# A nanobody at the surface of an N-acetyltransferase domain

The target is an N-acetyltransferase domain-containing protein from Bacillales: MVWQEKSLQPVEDLTLRQAEVDDLDMRIRLSVEAFGMSREDAQSMERSFEKEGNTNMLMIDVNGQTVGKIRVSQKDGQAWIYGFSILPEHQGKGIGRNVLRRVIKDQSSVGHSVHLEVETKNDHALGLYKAVGFQIVHSQDYYLYRL

The starting binder is a nanobody: QVQLVESGGGLVQAGDSLRLSCAASGRTISRKTMGWFRQALGKEREFVAVIMGHIGETYYTDSVKGRFTISRDNAKNTVYLQMNSLKPEDTAVYYCARISDELFSDTGSGQFLFYWGQGTQVTVSS

Predicted structure:
């Protein structure tokens, strides 16, 4: 059965925008609150990404409010998703699924396959990625792969 | 789960080089995000370097850029930190970590998981 977008409720005014310098504090907050990193580690890592000219980092805005981030790294016809996080208070509202579909649509329009890695113990994230159409291609620390 | 064992630390002079190794067992580190962190006596642990996922993009804290290089050998299931031009301020216990940056999701709590090694001491005398 083909997965159908009609079963997905739209998220109003959802925008993916390139991260800017002013987003550094929000990216640190996301790493702490959504990822559970120590603040010290989050600060060091996010500052490192910022200084490397991090053009692949997208901020997730809903109704003009930044609620998440997603990194989409591209190489050799592949797009790899990293650091996908949404603030805990904005989870459970369909934002993650809509973001994934937009990334897949944008990358597919330029001929890229879309890839990510998720822990096999993370049943909820695995369920989300399967529902969007990702397929397991390697199952130890598995990849999901969509065509 | 993964077990990580660091090695290659020691006492060296300023300007020397060392190569740290992080051997993984139990699970492959191929295509995984792996990092090096360090903790000097009396200080909080700090980020040093990371190699990201399958593509293998690398990032470094400012104080080590141009001197340190993170790499991995998937066939040996090992991550390396080549440390050149060492300074006394590089003195610390160095930890290897596997970093799960996968998350979540519309409907539940996320998890950012660090799997830490035991650490290896690096001491740089002036």
């Amino acid at each position: 059965m083909v997965w159908q977008e009609k079963s997905l409720q739209p998220v109003e005014d959802l925008t993916l925008r390139q991260a800017e310098v002013d987003d550094l504090d929000m990216r640190i907050r996301l790493s702490v609150e959504a990822f559970g990193m120590s603040r010290e580690d989050a600060q060091s890592m996010e500052r490192s990404f910022e200084k490397e000219g991090n053009t692949n980092m997208l901020m997730i805005d809903v109704n003009g409010q930044t609620v998440g981030k997603i990194r989409v790294s591209q190489k050799d016809g592949q797009a790899w998703i990293y650091g996908f996080s949404i603030l805990p208070e904005h989870q459970g509202k369909g934002i993650g699924r809509n973001v994934l579909r937009r990334v897949i649509k944008d990358q597919s329009s330029v001929g890229h396959s879309v890839h990510l890695e998720v822990e096999t113990k993370n049943d909820h994230a695995l369920g989300l990625y399967k529902a969007v159409g990702f397929q397991i291609v390697h199952s130890q620390d598995y990849y999901l792969y969509r065509l | 789960q993964v077990q990580l064992v660091e090695s290659g630390g020691g006492l060296v002079q300023a300007g020397d080089s060392l190569r740290l190794s992080c051997a993984a067992s139990g699970r492959t580190i191929s295509r995984k995000t792996m990092g090096w962190f360090r903790q000097a006596l009396g200080k909080e642990r700090e980020f040093v370097a990371v190699i990201m996922g399958h593509i293998g993009e690398t990032y470094y804290t400012d104080s080590v850029k141009g001197r340190f290089t993170i790499s991995r050998d998937n066939a040996k299931n090992t991550v390396y930190l080549q440390m050149n031009s060492l300074k006394p301020e590089d003195t610390a216990v160095y930890y290897c970590a596997r970093i799960s940056d996968e998350l979540f999701s519309d409907t539940g709590s996320g998890q950012f998981l660090f799997y830490w090694g035991q650490g290896t001491q690096v001491t740089v005398s002036s």

Both chains are numbered sequentially, without an antibody scheme. The site on the target combines acidic residues (Glu33, Asp41, Glu52, Glu117, Glu119, Asp141) with aromatic ones (Phe35, Phe49, Trp80, Phe84, Tyr129). Every structure and binding effect here is computed rather than measured. Each design is made from the best so far, the parent sequence, and compared with it.

## The acidic strands and Phe35

How does R98H affect the bound state? Its predicted stability is about the same. In CDR3, Arg98 forms a salt bridge with target Glu119, which the shorter, mostly uncharged histidine only grazes. The bridge seems dispensable, and the parent sequence stays.

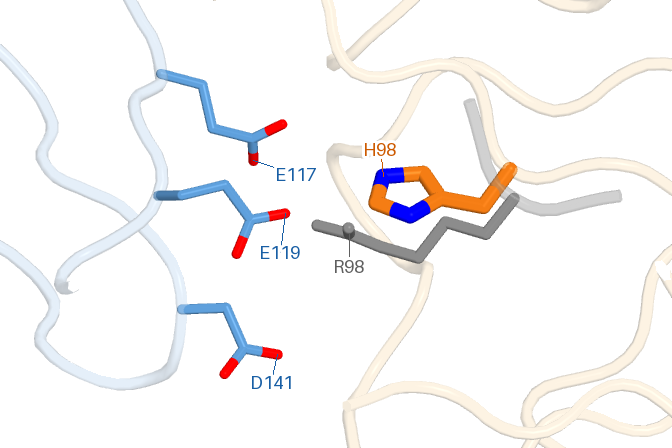
R98H beside target Glu117, Glu119 and Asp141, with the old side chain gray, the new one orange and the target blue. Here and below, any dashes link polar atoms that lie close in one sampled model; the text counts only contacts that most of the models share.

Does R27L/F112V help, hurt or neither? Neither, by prediction. Arg27 in CDR1 gives up salt bridges to target Glu119 and Asp141, and Phe112 in CDR3 gives up its hold on target Phe35 and Met37. Neither replacement finds a lasting partner, so the contacts leave the tolerance unexplained.

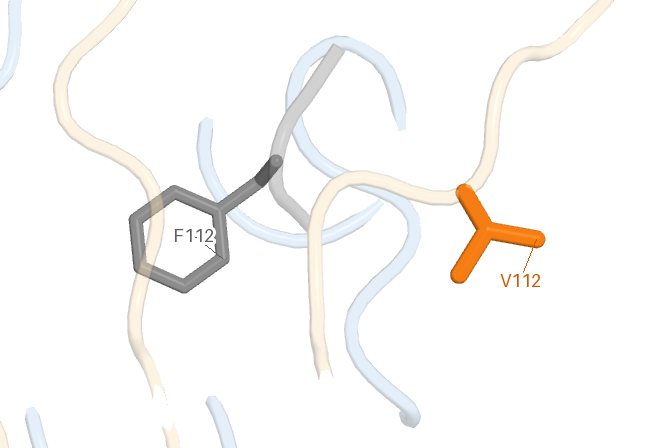
F112V, with the old binder laid onto the new pose and no target residue near enough to draw.

Does T28D make the binder less effective? No, it is modelled as about equally effective. Thr28 in CDR1 brushes target Gln140 and Asp141, and aspartate brushes only Gln140. The position is probably too peripheral for the charge to matter.

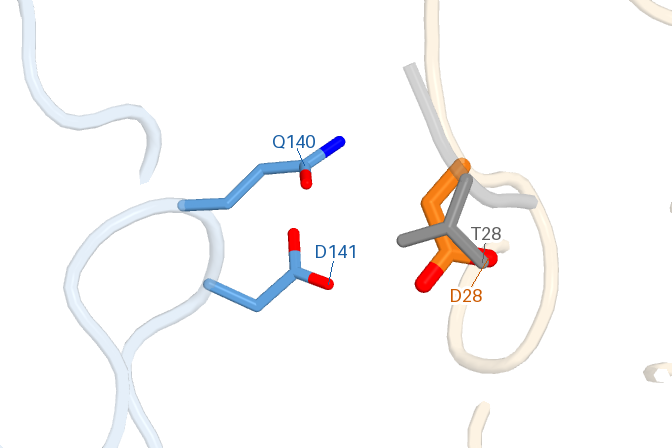
T28D beside target Gln140 and Asp141.

## The helices around Phe49 and Phe35

What does Y59I/F112R do to affinity? It raises predicted affinity greatly, and this design becomes the parent sequence. In CDR2, Tyr59 lies against target Ser48, Phe49, Glu52 and Arg71, hydrogen-bonding to the last, whereas the compact isoleucine keeps Phe49 and Glu52. Arg112 rests on target Phe35 and Gly36, where phenylalanine meets Phe35 and Met37.

Elsewhere, framework Phe47 and Trp116 gain target Phe49 and Asp41, respectively, while binder Met52 leaves target Tyr82. A smaller residue at 59 may let the helix settle against the nanobody, and arginine may suit the acidic surface, but neither mutation can be credited alone.

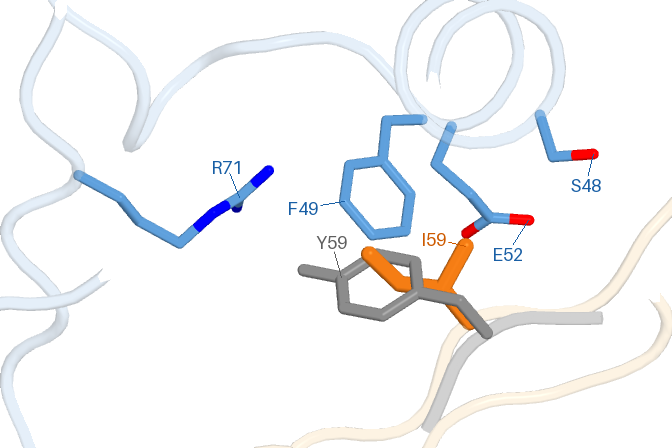
Y59I among target Ser48, Phe49, Glu52 and Arg71.

## The rim and the patch around Phe84

Does I99A/S109V show enhanced affinity over the parent sequence? No, computed affinity is comparable. In CDR3, alanine loses the contact Ile99 makes with target Met45, and valine loses the faint one between Ser109 and target Gln91. Neither appears essential.

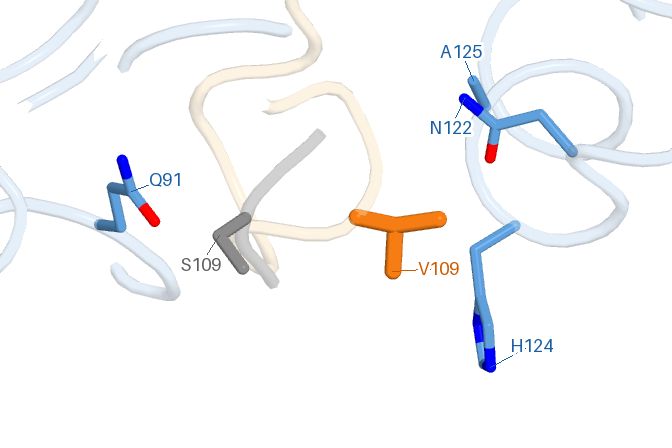
S109V with target Gln91, Asn122, His124 and Ala125.

How does the bound state respond to G26Y? Its modelled stability hardly changes. Neither glycine nor tyrosine engages the target steadily from this CDR1 position, so the ring presumably has nothing to bury against.

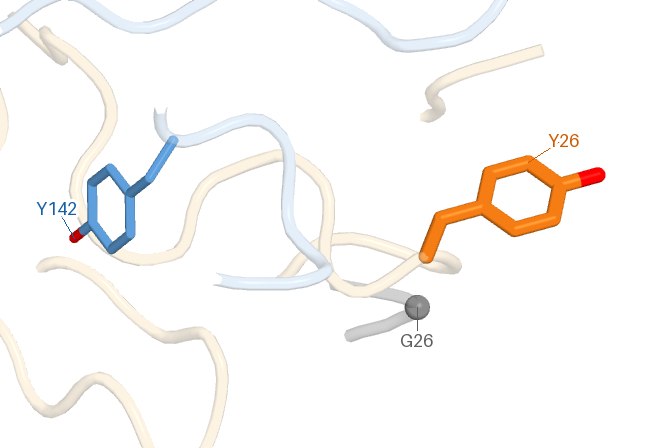
G26Y near target Tyr142.

Is S105L helpful, harmful or neutral? The prediction is neutral. Ser105 in CDR3 sits against target His124, while leucine reaches target Phe84, Ile86, Gly96 and Leu128. That looks like a good hydrophobic match, and the contacts do not explain why it earns nothing.

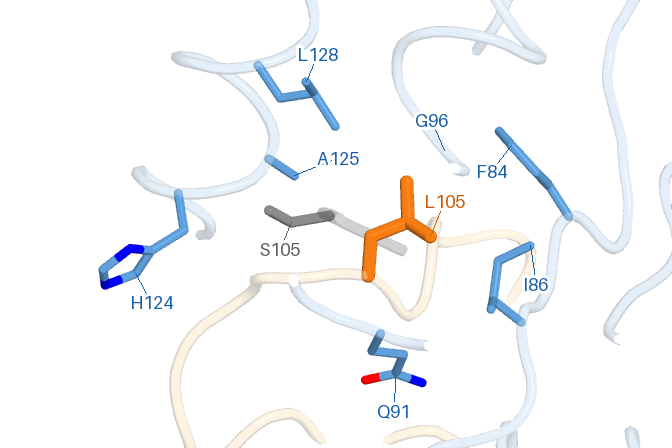
S105L among target Phe84, Ile86, Gly96, His124 and Leu128.

Does D106Q weaken the binder? No, expected binding is similar. Asp106 in CDR3 hydrogen-bonds to the backbone of target Gly92, Gly94 and Arg97, while glutamine merely skims Gln91. Binder Asp101 also ceases to crowd the like charge of target Glu117, which might offset the loss.

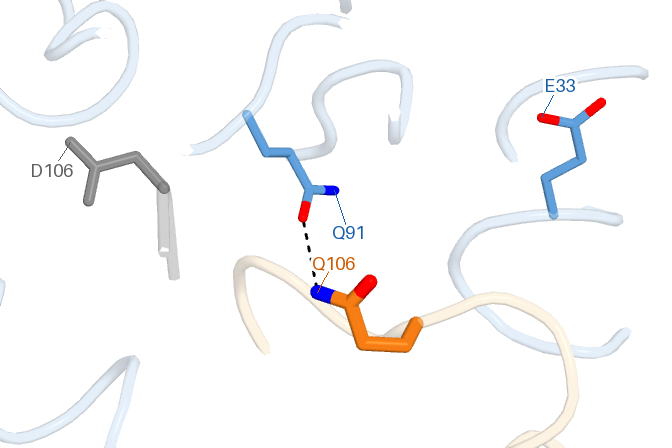
D106Q near target Glu33 and Gln91, with the old binder laid onto the new pose.

## Around Glu117, Glu119 and Glu33

What happens to affinity with K32Y? It is predicted to stay roughly level. Lys32 in CDR1 forms salt bridges with target Glu117 and Glu119. Tyrosine offers a hydrogen bond to Glu119, perhaps enough to compensate.

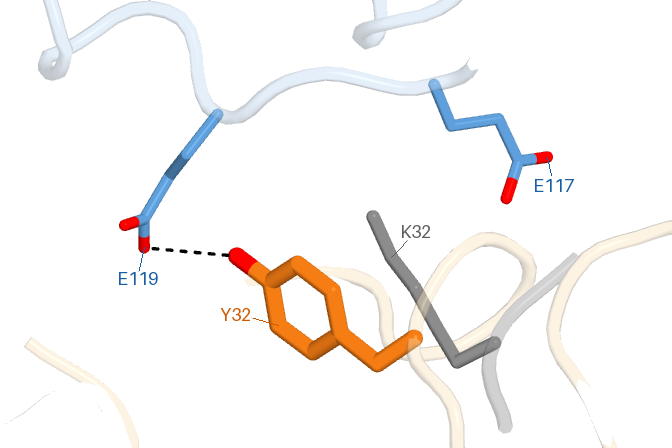
K32Y beside target Glu117 and Glu119.

Does D101T bind more tightly than the parent sequence? No, the two are modelled as comparable. Asp101 in CDR3 leans on target Tyr82, close to the negative Glu117. Threonine removes that charge but only glances off target Phe35, Gly83 and Phe84, so relief and lost packing may cancel.

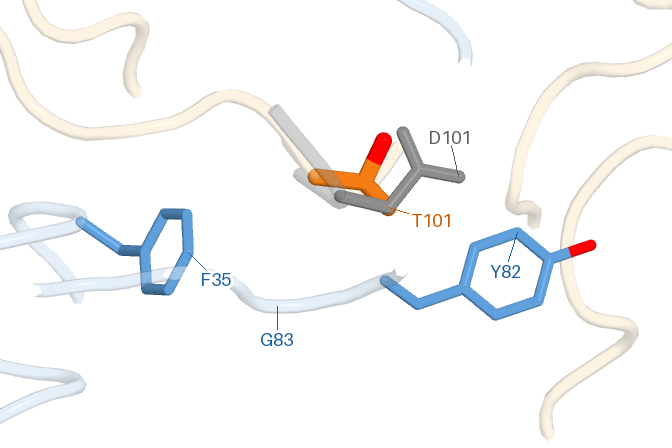
D101T with target Phe35, Tyr82 and Gly83.

What is the impact of L113K on the bound state? It is predicted to be stabilised, and the mutation joins the parent sequence. Leu113 in CDR3 presses against target Glu119 and Lys121, whereas lysine holds no stable contact. Binder Phe37, Met52 and Asp101 gain packing with target Met45, Tyr82 and Phe35, respectively, although binder Trp116 loses target Asp41.

Removing a greasy side chain from charged neighbours, or adding positive charge near an acidic surface, may be the benefit. Binder Asp101 also escapes target Glu117, but the same relief brings no net gain with D106Q or D101T.

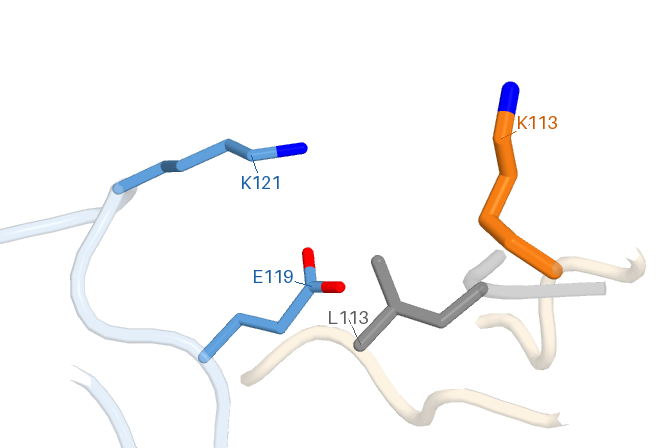
L113K beside target Glu119 and Lys121.

Does Q111K help, hurt or make no difference? It helps predicted binding and is carried forward. Gln111 in CDR3 lightly touches target Ala34 and Phe35, and lysine extends that loose contact to Glu33 and Gly36. Binder Lys32 gains packing with target Asp141, and binder Arg98 gains a salt bridge to it. Since Lys111 forms no salt bridge itself, longer-range attraction is a plausible contributor.

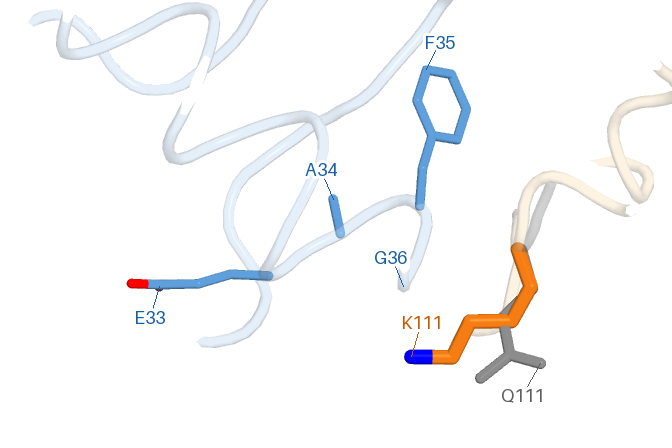
Q111K beside target Glu33, Ala34, Phe35 and Gly36.

## Around Tyr129 and Tyr143

Does L103I leave the binder less effective? No, it is computed to bind about as well. Leu103 in CDR3 nestles among target Val118, Thr120, Ala125, Leu126 and Tyr129, with a backbone hydrogen bond to Glu119. Isoleucine retains Val118, Ala125 and Tyr129, apparently enough hydrophobic contact.

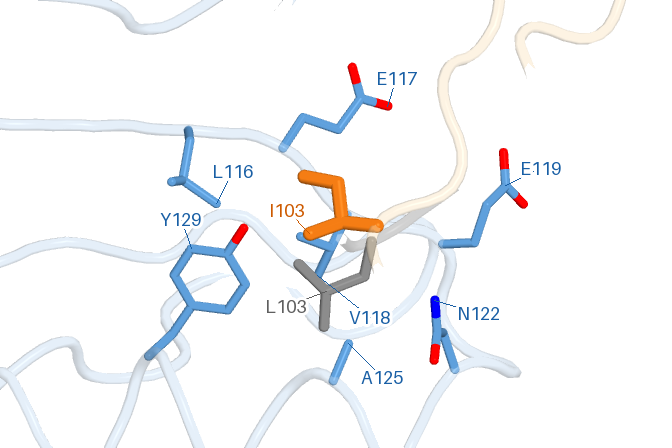
L103I among target Val118, Glu119, Ala125 and Tyr129.

What does S30M do to affinity? It leaves predicted affinity much the same. The backbone hydrogen bond from Ser30 in CDR1 to target Tyr143 disappears, and methionine finds no firm partner. Binder Thr28 and Arg31 settle onto target Gln140 and Tyr142, possibly compensating.

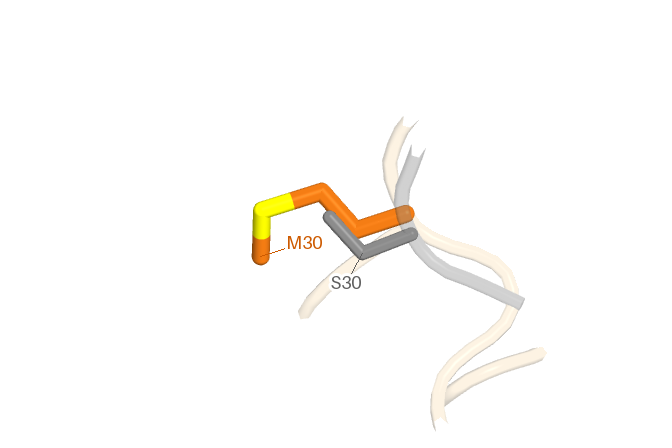
S30M, with no target residue near enough to draw.

Does F104Y/K111R improve on the affinity of the parent sequence? No, expected affinity is comparable. In CDR3, Tyr104 preserves the phenylalanine's packing with target Phe84, Ile86, Gln91 and Gly96, and adds Leu128. Arg111 keeps a positive charge loosely beside target Phe35. Both mutations largely conserve the chemistry, which fits the outcome.

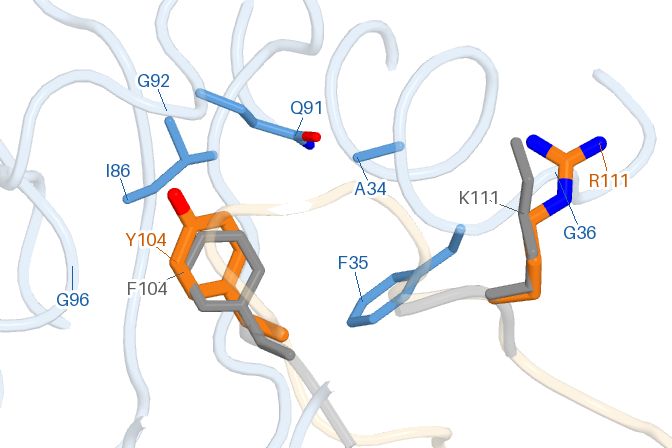
F104Y/K111R with target Ala34, Phe35, Gly36, Ile86, Gln91 and Gly96.

How does S30Y/F104I bear on the bound state? Its computed stability is essentially unaltered. Tyr30 keeps the backbone bond to target Tyr143, but Ile104 loses the ring's contacts and only grazes target Ala125. New contacts, such as binder Glu102 against target Glu119, come with losses elsewhere and do not clearly explain the tolerance.

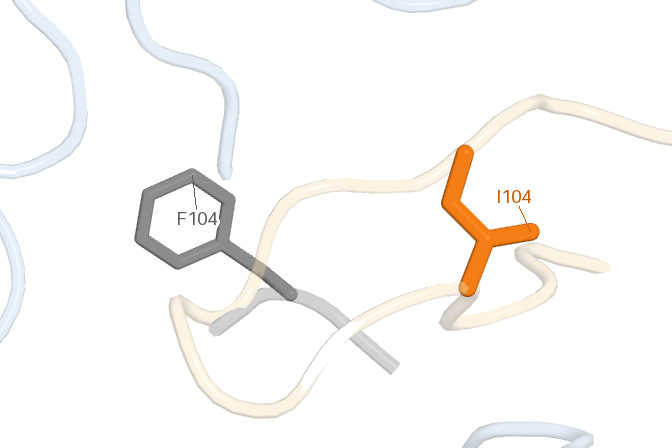
F104I, with the old binder laid onto the new pose and no target residue near enough to draw.

Is S30R a help, a hindrance or neutral? It is neutral in the prediction. Like methionine, arginine loses the bond to target Tyr143 while binder Arg31 gains target Tyr142. Added positive charge does not seem to help everywhere.

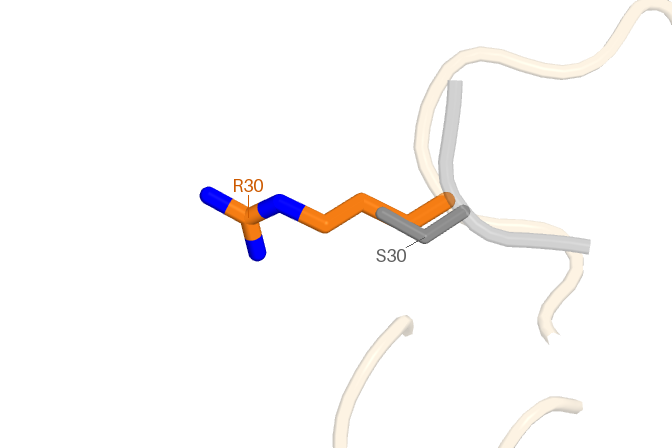
S30R, with no target residue near enough to draw.

## The whole interface

The best design carries Y59I/Q111K/F112R/L113K and is predicted to bind far better than the starting nanobody: QVQLVESGGGLVQAGDSLRLSCAASGRTISRKTMGWFRQALGKEREFVAVIMGHIGETIYTDSVKGRFTISRDNAKNTVYLQMNSLKPEDTAVYYCARISDELFSDTGSGKRKFYWGQGTQVTVSS

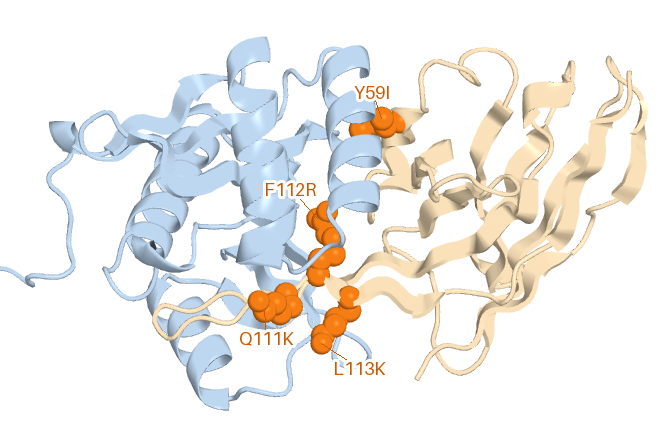
The final complex, with the target pale blue, the binder pale orange and the side chains of Y59I/Q111K/F112R/L113K as orange spheres.

What does this target want from a binder? The predictions favor positive side chains at CDR3 positions 111 to 113, together with a compact hydrophobic residue at 59 against target Phe49. Lys111 and Lys113 each bring a gain of their own, while Ile59 and Arg112 are supported only as a pair.

Around them, the modelled interface uses hydrophobic residues: binder Phe47 on target Met45, Ile55 on target Trp80, Leu103 on target Val118 and Tyr129, and Phe104 on target Phe84, although the last two tolerate other nonpolar side chains. Charge pairs complete it, with binder Arg27, Lys32 and Arg98 facing the acidic strands, and binder Arg45, Glu57 and Lys65 meeting target Asp41, Arg71 and Glu52.

The predictions argue against leucine at binder position 113 and against keeping Tyr59 and Phe112 together. They offer no reward for extra bulk or charge at 26, 28 or 30, or for more hydrophobic contact at 105.